Client: The target is a thioredoxin from Bacteroidota: MKKITLTFAILGIIFTAWASEPNNAKNSKTIVLNTKSFSEKVFDFNNETEWKYKGDKPAIIDFWAAWCGPCRRVAPLLEEIAAEYGGEIYVYKVNVDEEVELARAFGIRSIPTILFVPMEGTPQASLGAVPKNQLKKSVETLLLNKEETK

The starting design is a 71-residue minibinder: MSERRRRIVREILRHSEILGGDFGTEEEIAKRFQSLPESEQRFTVESMENILETGLIPLKMLIIMAKHLPR

This is the structural model for those sequences.
Amino acid sequence: MKKITLTFAILGIIFTAWASEPNNAKNSKTIVLNTKSFSEKVFDFNNETEWKYKGDKPAIIDFWAAWCGPCRRVAPLLEEIAAEYGGEIYVYKVNVDEEVELARAFGIRSIPTILFVPMEGTPQASLGAVPKNQLKKSVETLLLNKEETK
Amino acid sequence: MSERRRRIVREILRHSEILGGDFGTEEEIAKRFQSLPESEQRFTVESMENILETGLIPLKMLIIMAKHLPR
């Protein structure tokens, strides 16, 4: 099972050295959704009665507003998460003042609300601001199915 | 009502404050809970136990709780 690792490592080294460390990791950023793009990328809540995630990777969705102090504290933590887990998850943001219908459909009545969207099963929500290590734990255990080291 | 189910009603009450609403008295919440189909009662119990362990609420439970708030 640990097959050909040496051969691939030689080819992989040449490939990665030629490309250098790609800048794409630092370009992994949070993505703003409106009602239309949410319906296209996440869930068509106006036409579906059962949760049916449409994305090809797990996601975080941050429901926030500009007047919300704790939201402003969470925002940079989510940018760090987007960069660290780029390629494995999406990190979306929804402004609840702009997307009133969407927030209402999802029962968003306190902010920030941070929704963890796995590939299968019902999403889980954290109410209120949380520290980065708790965000990472939730990403790894809920979205990436990794064991928690405690 | 059992002690376990009373704890769950109290946890619903606590979360109603976070959601900025008033789910009613403990008695009113208990009546609504007992009126649910058995599968929904089980889901509610499991969700509240999960909230106690992890601090996370299932999206379906969040929507259910918000639907029953007076605003």

How does it sit?

Consultant: Its loop residue L56 rests on target F116, S126 and L142, while I57 makes a backbone hydrogen bond with target A125. Binder I18 and I57 both meet target L127. Along helix 4, L59 nestles against target W51, F106, L115 and P123, I63 against F106, and A66 against G107. These structures, and every verdict on binding, are computed rather than measured.

Client: Does L56->Q in the binder raise, lower or preserve binding?

Consultant: It lowers predicted binding, so the starting design remains the current lead. Leucine covers target F116, S126 and L142, whereas the mutant cannot be placed reliably. A polar amide probably suits that largely greasy patch poorly.

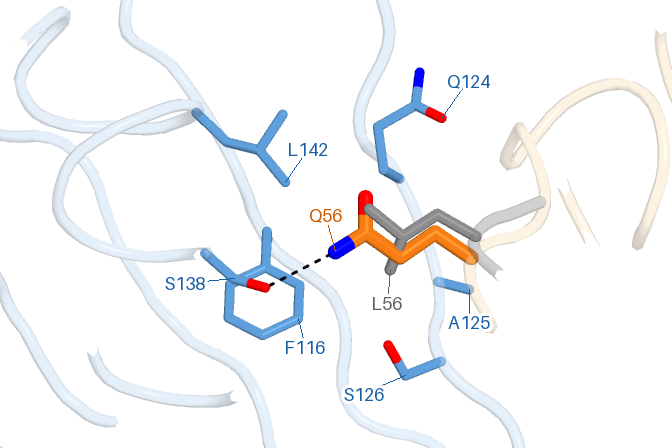
L56->Q beside target F116, S126 and L142, with the old side chain gray, the new one orange and target residues blue. The close-ups each come from a single predicted structure, whose polar contacts are dashed; the text goes by what most predictions agree on, which may be fewer bonds.

Client: Does I18->Y/T54->S/A66->R strengthen or weaken the complex?

Consultant: It weakens the modelled complex and is dropped. In the lead, I18 lies on target L127, T54 grazes Q134 and A66 sits on G107. The mutant has no dependable pose. Larger side chains at 18 and 66 may crowd the interface, but no single swap can be blamed.

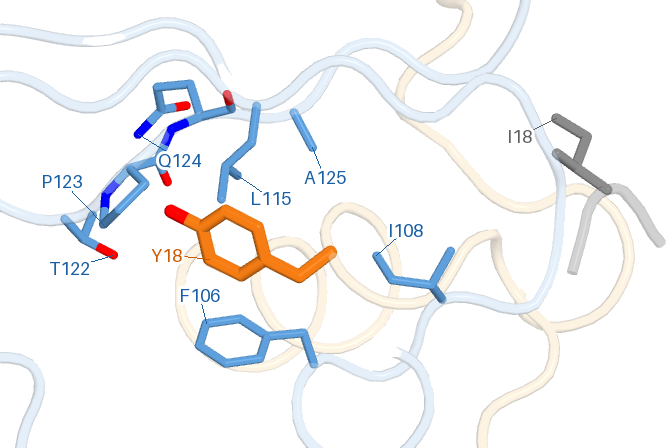
I18->Y overlaid on the earlier pose, with target F106, I108 and L115.

Client: Sort P70->A into one of three bins: stronger binder, weaker binder or no change.

Consultant: A much stronger predicted binder, and it becomes the current lead. P70 has no lasting target contact and alanine only brushes target R109, so that contact hardly explains the gain. Removing proline's backbone constraint may let the binder's tail settle better.

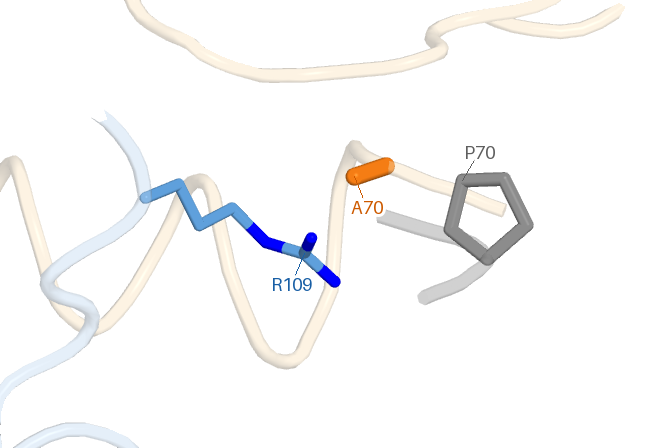
P70->A near target R109, with the old binder overlaid on the new pose.

Client: I wonder whether E17->P/A66->F/K67->L makes this a weaker binder.

Consultant: Yes, far weaker in the prediction, so the lead stands. Binder position 17 loses a faint touch on target S110, F66 keeps alanine's contacts with target G107 and R109, and L67 newly skims R104 and A105. Binder L62 also leaves target L127. Proline may disturb helix 1, and the ring may displace helix 4.

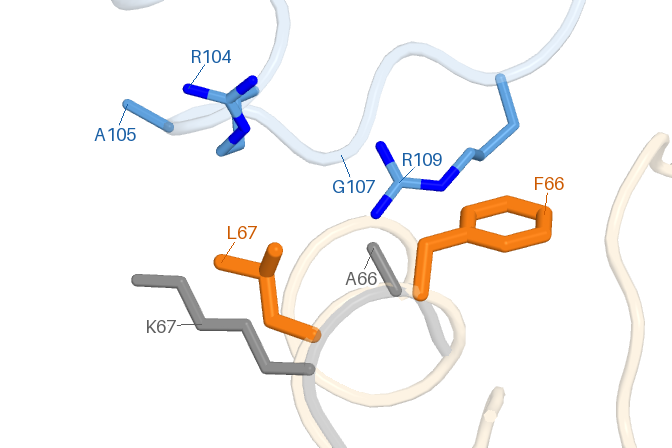
A66->F/K67->L beside target R104, A105, G107 and R109.

Client: Does E17->R/L56->E/L59->P compromise recognition of the target?

Consultant: Yes, predicted recognition suffers badly, and the lead stays. No trustworthy pose emerges. E17 only grazes target S110, but L56 and L59 occupy the hydrophobic patches around target F116 and F106. Glutamate brings charge to one, and proline lacks the amide hydrogen that L59 probably donates to target P123.

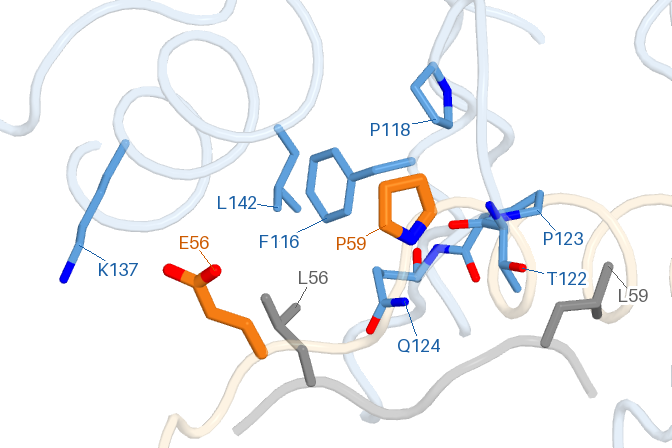
L56->E/L59->P overlaid on the earlier pose, with target F116, P123 and L142.

Client: Indicate whether L62->I/A66->Y/R71->L raises, lowers or preserves binding.

Consultant: It lowers computed binding sharply and is set aside. Binder position 62 trades packing against target L127 for glancing contact with F106, G107 and A125. Y66 stays on target G107 and R109, while position 71 loses its light touch on R109. Both altered branching and added bulk could spoil the fit.

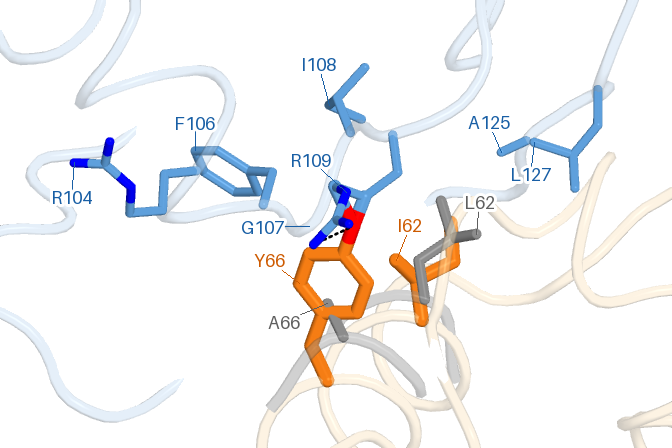
L62->I/A66->Y with target F106, G107, R109 and L127.

Client: Does L59->F/I63->F/R71->E strengthen or weaken the complex?

Consultant: It greatly weakens the predicted complex, leaving the lead unchanged. F59 retains most of leucine's contacts but loses target W51. Position 63 gives up target F106 and merely brushes A105, and E71 loses touch with target R109. Shape seems to matter here as well as hydrophobicity, though the swaps are not separated.

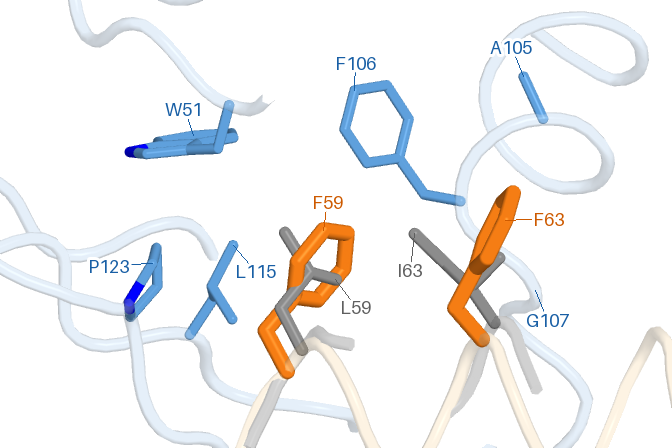
L59->F/I63->F with target W51, A105, F106 and L115.

Client: Which bin takes L13->K/K31->E/K60->E: stronger, weaker or no change?

Consultant: Stronger, as modelled, so all three swaps join P70->A in the current lead. None of these positions holds a target contact beforehand, and afterwards only E60 grazes target T122. The contacts don't explain the gain; a less positive binder surface might contribute.

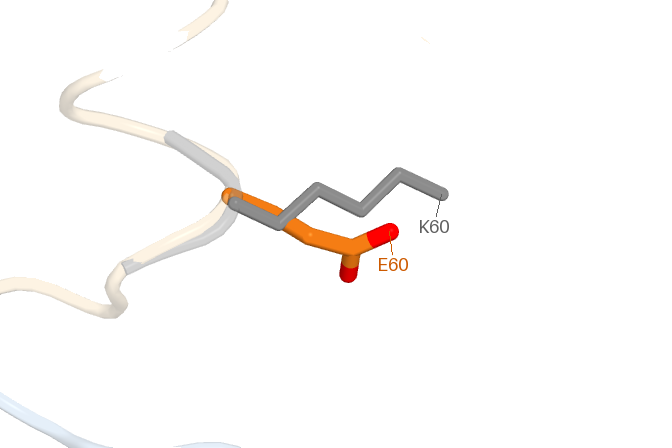
K60->E, with no target residue close enough to draw.

Client: Might T54->Q/I57->E/L62->S make this a weaker binder?

Consultant: Yes, it is expected to be much weaker, and is discarded. T54 is clear of the target in the lead, but I57 and L62 both press on target L127. The mutant finds no reliable placement, plausibly because charged and polar groups replace that hydrophobic cover.

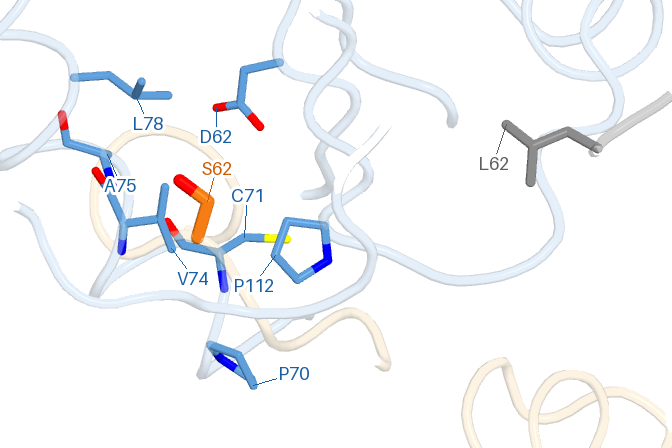
L62->S overlaid on the earlier pose, with target P70, C71, V74 and P112.

Client: Does S35->A compromise recognition?

Consultant: No, predicted recognition is about the same, and the lead keeps serine. Neither residue at this helix 2 position engages the target, which fits the indifference.

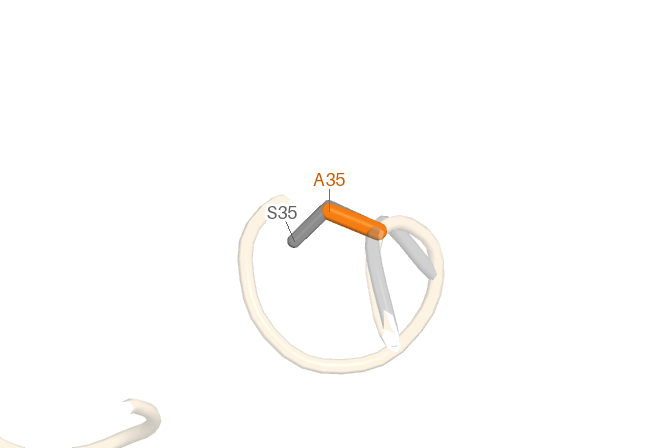
S35->A, with no target residue near enough to show.

Client: Does I57->K raise, lower or preserve binding?

Consultant: It lowers predicted binding steeply, so isoleucine stays. I57 lies against target A125 and L127 and pairs its backbone with A125, while the mutant's pose is uncertain. Lysine could in principle make the same backbone bond, which suggests that the nonpolar side chain helps hold the loop against the target strand.

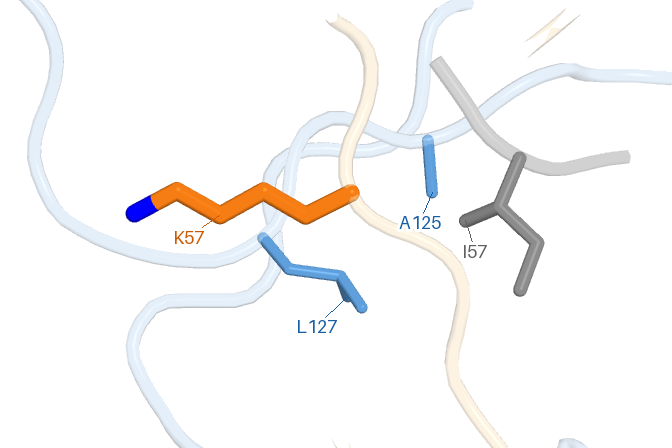
I57->K overlaid on the earlier pose, with target A125 and L127.

Client: Is the complex strengthened or weakened by I57->L/P58->V/R71->D?

Consultant: Weakened severely in the prediction, and the lead holds. Beside I57's strand contact, P58 skims target P123 and Q124, and R71 skims target R109. The mutant has no convincing pose. The loop may depend on isoleucine's branching or proline's rigidity, but the charge reversal could also contribute.

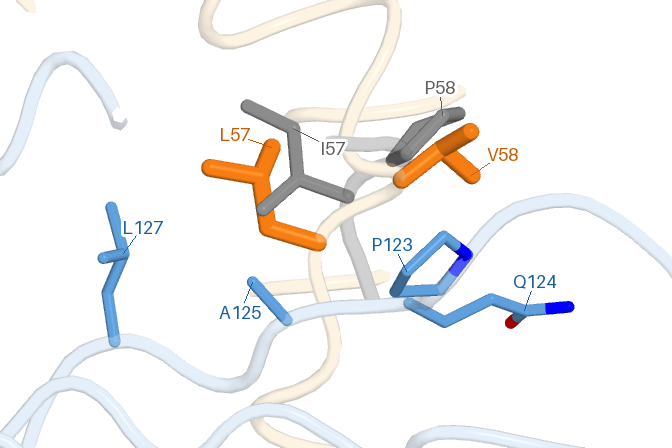
I57->L/P58->V with target P123, Q124, A125 and L127.

Client: Sort R5->E: stronger binder, weaker binder or no change.

Consultant: Essentially no computed change, so the lead is retained. Neither arginine nor glutamate at this helix 1 position makes steady contact with the target, which probably explains why either charge is tolerated.

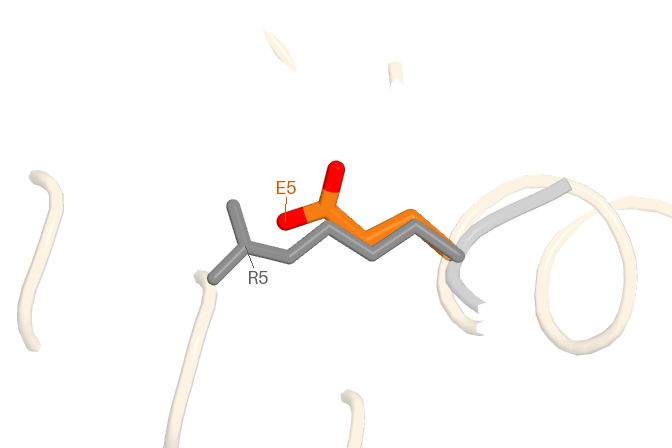
R5->E, with no target residue within drawing range.

Client: Can you tell me whether A66->Y makes it a weaker binder?

Consultant: Yes, a far weaker predicted binder, so alanine stays. Tyrosine keeps target G107 and R109 and adds R104, while binder P58 gains packing on target Q124. Those extra contacts don't explain the loss. My inference is that alanine lets helix 4 lie close over the target's glycine, consistent with the setbacks for mutants containing R66, F66 or Y66.

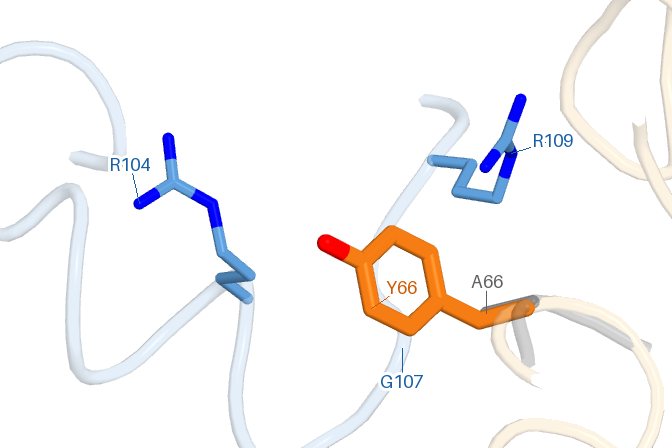
A66->Y against target R104, G107 and R109.

Client: Does I18->R/L19->F/L62->N compromise recognition?

Consultant: Yes, modelled recognition is heavily compromised, and the swaps are dropped. Positions 18 and 62 stop packing against target L127, although F19 now leans on it more. R18 keeps its backbone bond to target S110 and adds a hydrogen bond to the L127 backbone, while N62 bonds to the backbones of target F106 and G107. Binder L56 also loses target L142. The new polar bonds apparently cannot repay the lost hydrophobic packing.

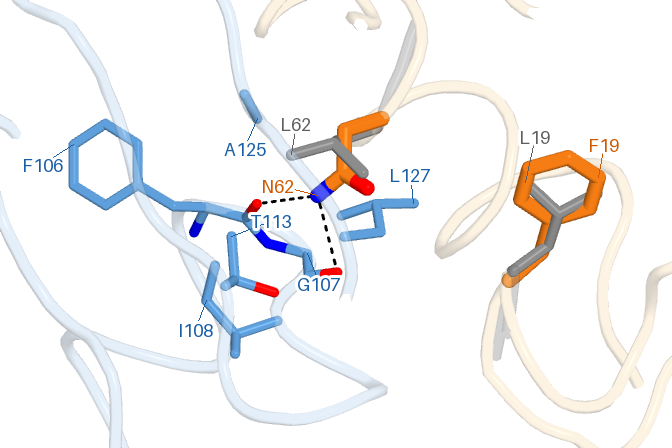
L19->F/L62->N with target F106, G107 and L127.

Client: Indicate whether R5->E/S35->A/I51->F raises, lowers or preserves binding.

Consultant: It raises predicted binding and becomes the current lead. Positions 5 and 35 remain off the interface, while binder F51 reaches target L127, which I51 does not. Since the other two swaps are each about neutral alone, the ring's added hydrophobic contact is the likeliest cause.

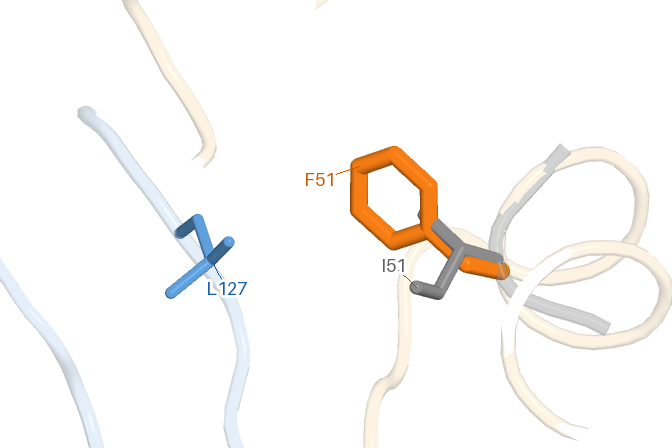
I51->F beside target L127.

Client: Which design is best overall?

Consultant: The one carrying R5->E/L13->K/K31->E/S35->A/I51->F/K60->E/P70->A, which has a confidently modelled interface and is predicted to bind far better than the start: MSERERRIVREIKRHSEILGGDFGTEEEIAERFQALPESEQRFTVESMENFLETGLIPLEMLIIMAKHLAR

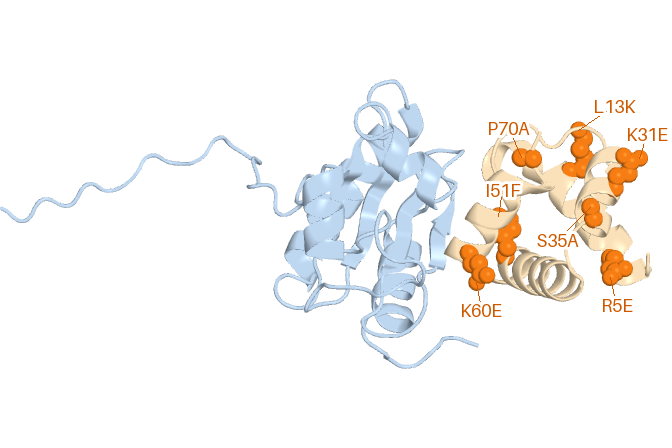
The final complex, with the target pale blue, the binder pale orange and side chains that differ from the start as orange spheres.

Client: What does this target want from a binder?

Consultant: The predictions favor hydrophobic packing around backbone hydrogen bonds. Binder I57 and L59 bond to target A125 and P123, while binder I18 and G20 bond to target S110 and R109. Target L127 is best surrounded by nonpolar side chains, here I18, F51, I57 and L62. Leucine at 56 suits target F116 and L142, and aliphatic L59 and I63 suit the patch around target F106. The evidence for 18, 59, 62 and 63 comes only from combined swaps.

The predictions also favor a small residue at 66, alanine over proline at 70, and K13, E31 and E60 as a set. They disfavor polar or charged side chains at 56 and 57, bulk over target G107, and exchanging hydrophobic cover for extra hydrogen bonds.